# Antibody design against acyl-[acyl-carrier-protein]--UDP-N-acetylglucosamine O-acyltransferase

The target is acyl-[acyl-carrier-protein]--UDP-N-acetylglucosamine O-acyltransferase from Pseudomonadota.

Target sequence, possibly a single domain: MNVIHRSSIVDQKAILGTNIEIGPFCTVGPGVKIGNGCKLVSHVVLDGDTDIGDRNTFYPFAIIGAEPQDKKYQQ

Starting antibody Fv, with heavy and light chains each numbered sequentially: VH: EVQLVESGGGVVQPGGSLRLSCAASGFTFSDYLMHWVRQAPGKGLEWVSVIGYDDSQTYYADSVKGRFSISRDDSKNSLYLQMNSLRTEDTALYYCAKDTQELADYVAVDLLAMDVWGQGTTVTVSS VL: QSVLTQPPSASGTPGQRVTISCSGSSSKMADLYINWYQQLPGTAPKLLIYSNNKRPSGVPDRFSGSKSGTSASLAISGLQSEDEADYYCAAVERVSVIVFGGGTKLTVL

Predicted complex (target, then binder):
């Protein structure tokens, strides 16, 4: 069962495995693939042509993808 | 009693536009995801679109994406489908449907199901 | 090339048990949650089964759903003349995108 927070935007072309949790204020782009059991805690951006393996956890303000967005980098 | 009543169907030429409406009653409209489903004459069901709490959580069938826009007005208990660049293959009976799931902080996006349906409004696209 | 494939027709006599199959073209069928809809002639569809095997309130227990491997089934026991309808399976294929099977016309003889 996959769950997505109401504040998050997941492109319908994204490929999701099973048992995924996408927390608040996340963005998942069209070229992204996410493996089983992954969790995006909050404020995570996955973009570009990105393939995420199983059972990964992304913590707030992680930005993964091909776009250079230096001004958006925050930790 | 939960009720959904569609309106706004009609006859249009290819390339034209129509806006469908769905009036909801008997439940807290703002608490539920809402769908459009269509059925061409003598054919099966085709899912068209779903909306969550607003325009940021909208999803579309490939056949209509970029041409159709789903929206809702919770103050009026109303669901809308704006149909642009209409084609003859868009000719169908259009149903409004309520999802079983309440809008919570999290939505189980793989468990969508439609438990209450309207009676439909007919759209005919002919040249 | 339908994601969900149903036989175009089925038939039975009153009192019989009939099944309607819904099969996927991909190995992801095992991860899908299958819904079934009944459409009586000239009416809107009605949710009959959700999440593979759950019945909404008001649906008789003679309707049951099951899923095994790459196939799902709707079973109707004690077939009645009012069960003559079109039956559709459906699932979420990808991020809130729903697909229906082609439908099965059930005739009660």
């Amino acid at each position: 069962m996959n769950v997505i927070h109401r504040s998050s935007i997941v492109d319908q072309k994204a490929i999701l495995g099973t048992n995924i949790e996408i927390g608040p204020f996340c963005t998942v782009g069209p070229g992204v693939k996410i493996g089983n059991g992954c969790k995006l805690v909050s404020h995570v951006v996955l973009d570009g042509d990105t393939d995420i393996g199983d059972r990964n956890t992304f913590y707030p303000f992680a930005i993964i993808g091909a776009e250079p967005q230096d001004k958006k980098y925050q930790q | 009693e939960v009720q959904l009543v569609e309106s706004g169907g009609g006859v249009v030429q290819p390339g034209g536009s129509l806006r469908l409406s769905c009036a909801a009653s008997g439940f807290t409209f703002s608490d539920y995801l809402m769908h459009w489903v269509r059925q061409a004459p003598g054919k099966g069901l085709e899912w068209v679109s779903v909306i969550g709490y607003d325009d940021s959580q909208t999803y579309y069938a490939d056949s209509v994406k970029g041409r159709f826009s789903i929206s809702r007005d919770d103050s009026k208990n109303s669901l809308y489908l704006q149909m642009n660049s209409l084609r003859t293959e868009d000719t169908a009976l259009y149903y409004c449907a309520k999802d079983t799931q309440e809008l919570a902080d999290y939505v189980a996006v793989d468990l969508l199901a439609m438990d209450v349906w309207g009676q439909g409004t007919t759209v005919t696209v002919s040249s | 090339q339908s994601v969900l494939t149903q036989p175009p027709s089925a038939s039975g006599t009153p009192g019989q048990r009939v099944t309607i199959s819904c099969s996927g073209s991909s190995s992801k069928m095992a991860d899908l949650y299958i819904n079934w809809y009944q459409q009586l002639p000239g009416t809107a569809p009605k949710l009959l089964i959700y999440s593979n095997n759950k019945r909404p309130s008001g649906v008789p227990d003679r309707f049951s759903g099951s899923k095994s491997g790459t196939s799902a089934s709707l079973a109707i026991s004690g077939l009645q003349s009012e069960d003559e309808a079109d039956y559709y399976c459906a699932a979420v294929e990808r991020v809130s995108v729903i697909v229906f099977g082609g439908g099965t016309k059930l005739t009660v003889l």

Every structure and outcome here is a computational prediction, not a laboratory measurement.

## CDR-H2 and CDR-H3 along the target's N-terminal segment

When heavy Q57H is modeled in CDR-H2, the complex is stabilized. The glutamine hydrogen-bonds to the backbone of target H5 and R6 and rests against R6. Histidine keeps a bond to the R6 backbone and exchanges the other contacts for one to the backbone of target S8. Its rigid ring, with two nitrogens, may match this loop better than a flexible amide does. This variant becomes the template, the design on which further mutations are made.

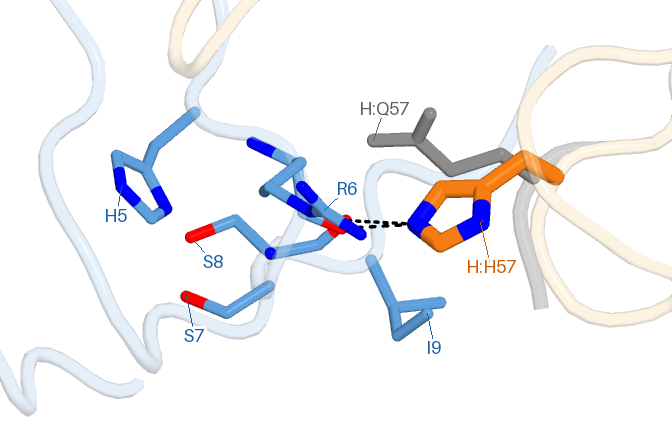
Heavy Q57H beside target H5 through I9, with the old side chain gray, the new one orange and target residues blue. The close-ups each come from a single predicted structure, whose polar contacts are dashed; the text goes by what most predictions agree on, which may be fewer bonds.

Put simply, heavy D110T in CDR-H3 is predicted to make the antibody hold the target less tightly. Threonine still touches target N2 and bonds to its backbone, but gives up the aspartate's packing against target M1. Light R94 also loses a hydrogen bond to the backbone of target Q12. A negative charge may be useful this close to the target's amino terminus.

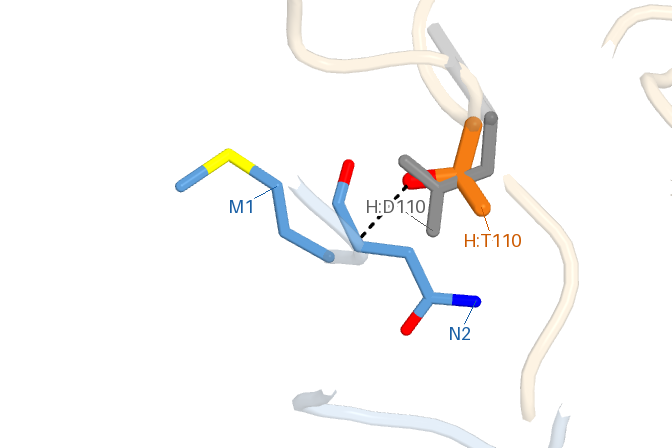
Heavy D110T with target M1 and N2.

The predicted consequence of heavy D110E is greatly weakened binding. Glutamate retains the charge and the aspartate's contacts, even adding a hydrogen bond to target N2. However, heavy V109 stops packing against N2, and light Y33 loses its bond to the backbone of target M1. The extra methylene may displace the end of the target chain from these neighbors, so charge alone seems insufficient.

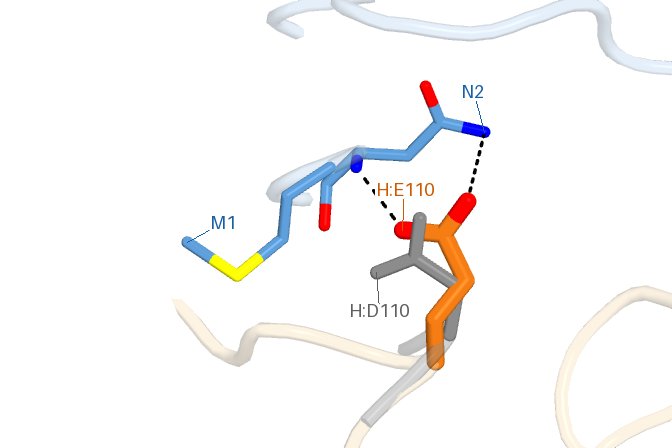
Heavy D110E with target M1 and N2.

Modeling heavy Y59P in CDR-H2 leaves the complex about as stable as before. Proline lies against target Q12 as tyrosine does, suggesting that this contact needs no aromatic ring. Two hydrogen bonds to the target backbone disappear without evident cost, from heavy H57 to R6 and from light R94 to Q12. The template keeps tyrosine.

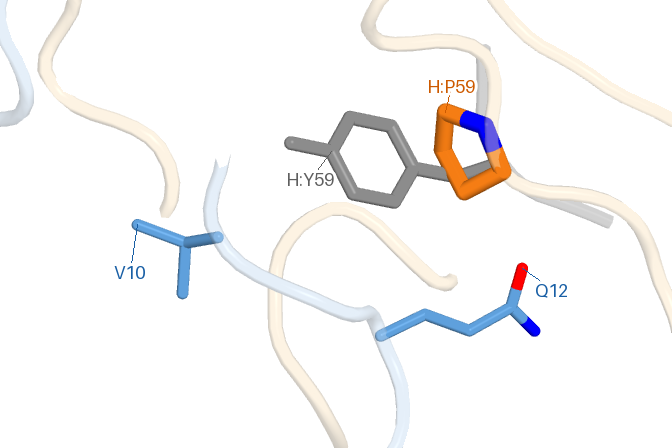
Heavy Y59P with target V10 and Q12.

Heavy Y53W, also in CDR-H2, is predicted to make the antibody stick more tightly. Tyrosine packs against target R6 alone, whereas tryptophan covers both H5 and R6. The broader indole offers a flat face suited to histidine and arginine side chains, which plausibly explains the gain. Heavy W53 joins H57 in the template.

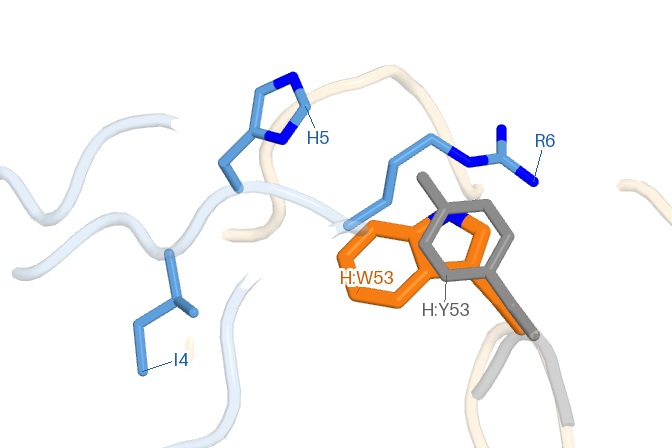
Heavy Y53W with target I4, H5 and R6.

The computed consequence of heavy D110A is much weaker binding. Alanine makes no lasting contact with the target, forfeiting both the packing against M1 and N2 and the bond to the N2 backbone. As with glutamate, heavy V109 loses target N2 and light Y33 loses its bond to target M1. Aspartate appears to combine the length and polarity needed to hold this terminus in place.

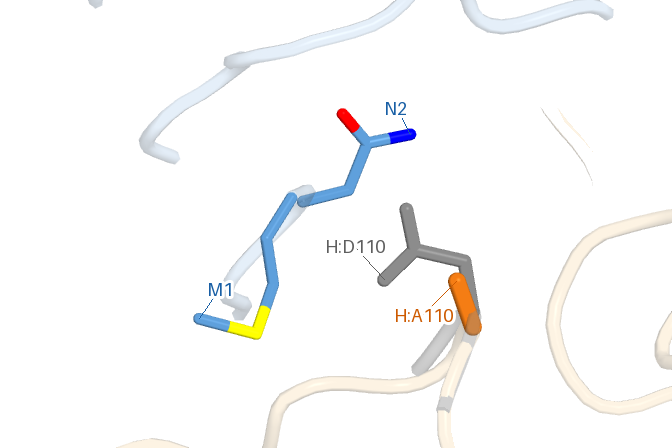
Heavy D110A with target M1 and N2.

When heavy D105Y is modeled in CDR-H3, the complex is destabilized. The main-chain hydrogen bond with target R6 persists, and tyrosine adds packing against that residue, so the contacts do not explain the loss. One possibility is that a negative charge near the arginine is worth more than the added surface.

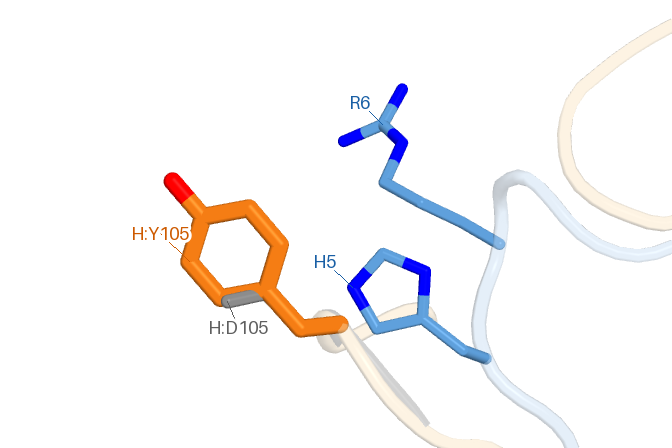
Heavy D105Y with target H5 and R6.

In plain terms, heavy H57N is expected to loosen the antibody's grip. Histidine bonds to the backbone of target R6 and S8, while asparagine finds no consistent partner. Since glutamine also reaches the target backbone from this position, the likely problem is that asparagine carries its amide on too short a side chain. The template keeps histidine.

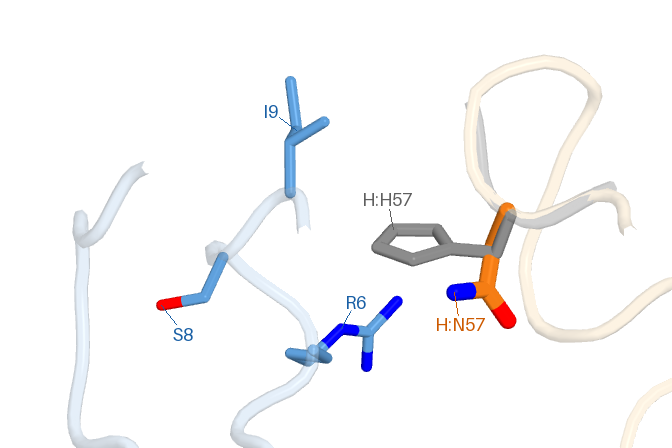
Heavy H57N with target R6, S8 and I9.

## The nonpolar surface around target I4 and M1

The predicted consequence of heavy G52L/A104G/V109I is stronger binding. In CDR-H2, leucine grazes target I4, where glycine has no stable contact. In CDR-H3, position 104 only brushes target R6 before and after. Isoleucine at 109 preserves valine's main-chain bond with target N2 and its packing against N2 and I4.

New packing appears elsewhere: heavy W53 meets target I4, heavy H57 meets target I9, and light V95 meets target Q12. Added nonpolar bulk around I4 may settle the whole interface, although this variant cannot show which mutation is responsible. All three enter the template.

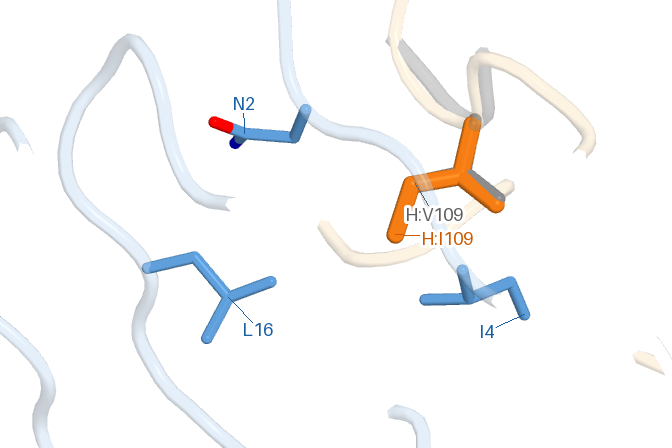
Heavy V109I with target N2, I4 and L16.

With heavy L111F modeled in CDR-H3, the stability of the complex is essentially unaffected. Leucine and phenylalanine both rest against target M1. The flexible methionine can probably accommodate either hydrophobic shape, and the ring finds no additional partner. Leucine stays.

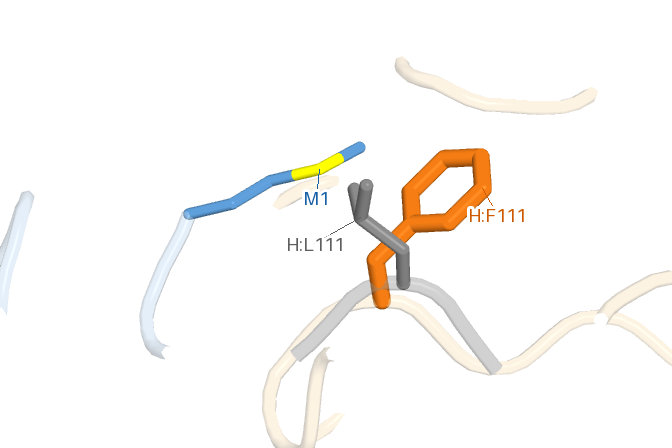
Heavy L111F with target M1.

## The light chain beside target Q12 to T18

Light D31Y, in CDR-L1, is predicted to leave the antibody sticking about as tightly as before. Both residues pack against target T18. Exchanging a small acid for a large aromatic group to so little effect suggests that this contact is not chemically selective. The template keeps aspartate.

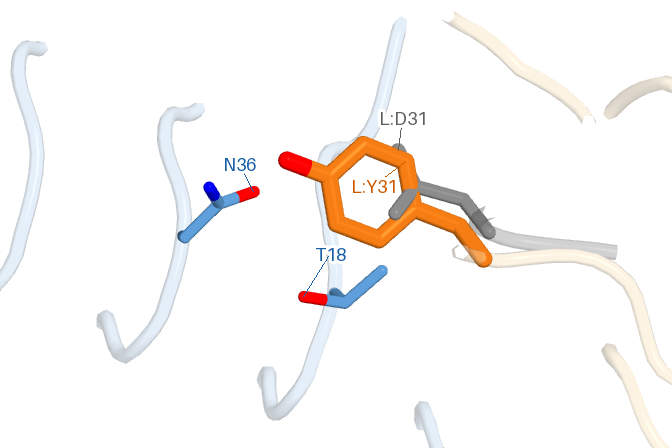
Light D31Y with target T18 and N36.

The computed result of light R94H, in CDR-L3, is preserved binding. In the current template, arginine only skims target Q12 and K13, while histidine settles against target I15. Trading glancing contacts with polar residues for packing on a nonpolar one seems to be an even exchange, and the mutation is not carried forward.

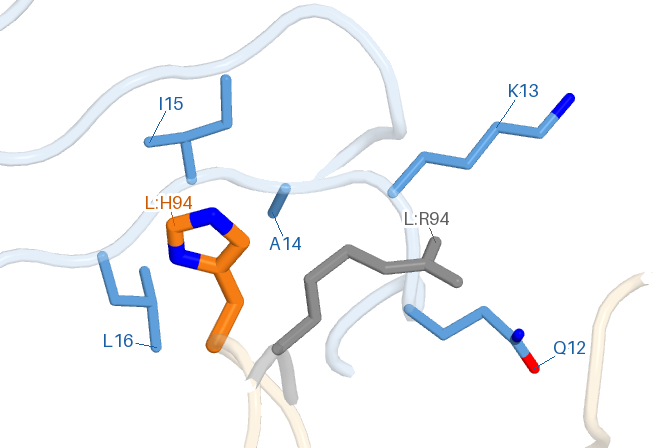
Light R94H with target Q12 through L16.

## The CDR-H3 strand and its neighbors

When the reversion heavy G104A is modeled, the complex is about equally stable. Either residue makes only marginal contact with target R6. Glycine's extra flexibility therefore appears unnecessary for the gain seen with heavy G52L/A104G/V109I, although the template retains it.

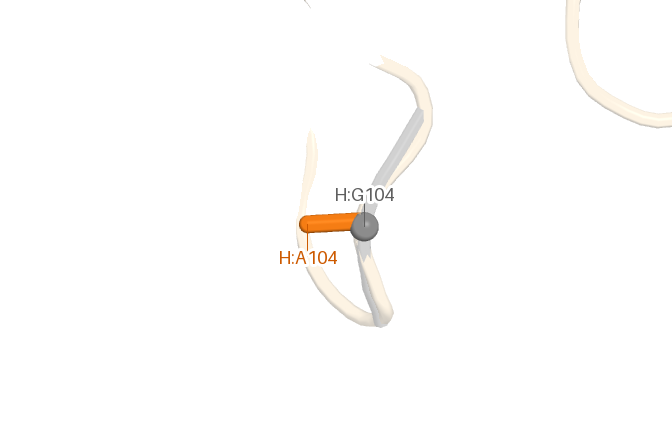
Heavy G104A, with no target residue near enough to be drawn.

Put simply, heavy I109L leaves the predicted grip much as it is. Leucine keeps the main-chain bond with target N2 and the packing against target I4, but no longer packs against N2. A backbone bond and an aliphatic partner for I4 may be all this position has to supply. Isoleucine remains in the template.

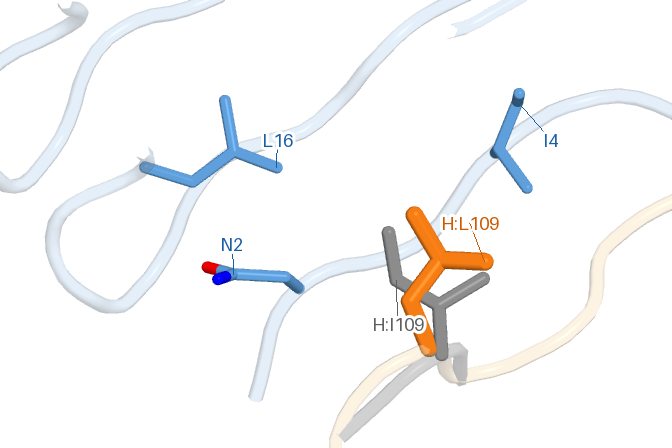
Heavy I109L with target N2, I4 and L16.

The predicted consequence of heavy L52W/D105H/I109T is sharply weakened binding. Tryptophan presses on target I4 more fully than leucine does. Histidine keeps the main-chain bond with target R6 but removes a negative charge. Threonine keeps the bond with target N2, loses the packing there, and brings a hydroxyl toward nonpolar I4.

Meanwhile, heavy W53 loses contact with target I4, and light V95 with target Q12. Crowding at 52, lost charge at 105 and polarity at 109 could each contribute, but their effects cannot be separated. The template is unchanged.

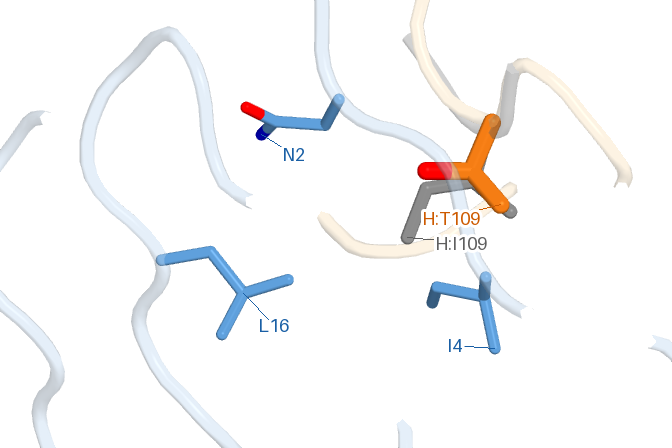
Heavy I109T with target N2, I4 and L16.

Modeling the reversion heavy I109V leaves the stability of the complex largely unchanged. Valine makes the same contacts with target N2 and I4. Heavy W53 again loses target I4 and light V95 loses target Q12, so those losses alone are unlikely to explain the previous variant's decline. The template keeps isoleucine.

Heavy A104G and V109I can thus each be undone with little effect. Their earlier gain may come from the accompanying G52L or from a combination, since G52L has not been tested alone.

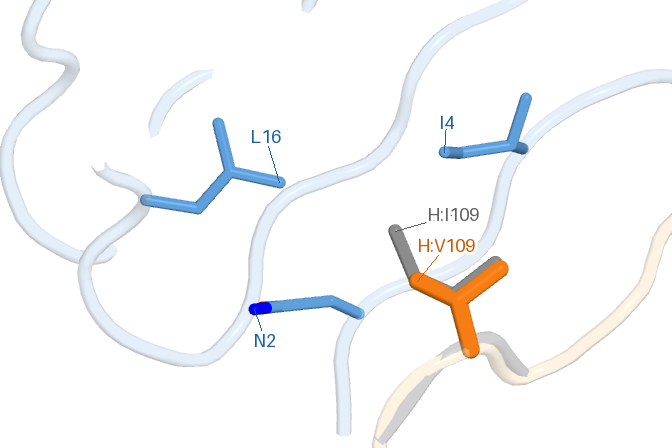
Heavy I109V with target N2, I4 and L16.

Heavy L103M/A108G together with light V97I is expected to leave the antibody binding about as tightly as before. In CDR-H3, methionine gives up leucine's faint contact with target R6, and glycine replaces alanine's packing against target M1 with slight touches along M1, N2 and V3. In CDR-L3, isoleucine meets target Q12 just as valine does. These changes may be individually minor or may offset one another, and none is kept.

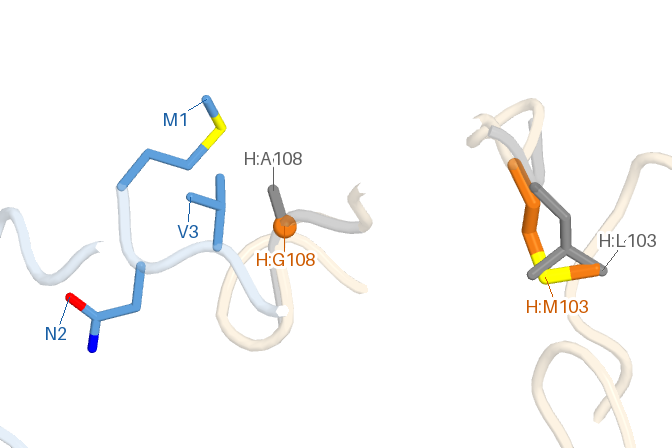
Heavy A108G and L103M with target M1, N2 and V3.

## The interface as a whole

The best design carries heavy G52L/Y53W/Q57H/A104G/V109I with the original light chain. It is predicted to bind far better than the starting antibody, and its interface is modeled with confidence.

Final sequence: VH: EVQLVESGGGVVQPGGSLRLSCAASGFTFSDYLMHWVRQAPGKGLEWVSVILWDDSHTYYADSVKGRFSISRDDSKNSLYLQMNSLRTEDTALYYCAKDTQELGDYVAIDLLAMDVWGQGTTVTVSS VL: QSVLTQPPSASGTPGQRVTISCSGSSSKMADLYINWYQQLPGTAPKLLIYSNNKRPSGVPDRFSGSKSGTSASLAISGLQSEDEADYYCAAVERVSVIVFGGGTKLTVL

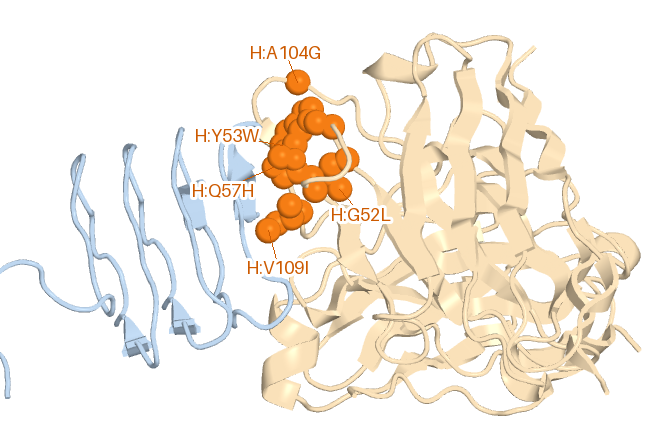
The whole final complex, with the target pale blue, the antibody pale orange and side chains that differ from the start as orange spheres.

The predictions favor a binder that pairs with the target's N-terminal strand and its flanking loop. Heavy D105, V107 and I109 make main-chain hydrogen bonds with target R6, I4 and N2, respectively, while heavy Y106 covers target V3, I4, H5 and G23. Heavy Y106 and V107 are never varied, so their importance is inferred from contacts alone.

Among the heavy-chain side chains tried, the predictions favor aspartate at 110 for target M1 and N2, and aspartate at 105 near target R6. They also prefer a broad tryptophan at 53 over target H5 and R6, and histidine at 57 to reach the backbone of target R6 and S8. Aliphatic residues suit the surroundings of target I4: valine, isoleucine and leucine serve about equally at heavy 109, and leucine at heavy 52 may help. Heavy 59 and 111 and light 31 and 94 tolerate the substitutions tried without benefiting.

The predictions argue most strongly against lengthening or truncating heavy D110, and against combining heavy L52W, D105H and I109T. They also disfavor threonine at heavy 110, tyrosine at heavy 105 and a short amide at heavy 57. On this target, an added contact does not appear to compensate for a side chain of unsuitable length or charge.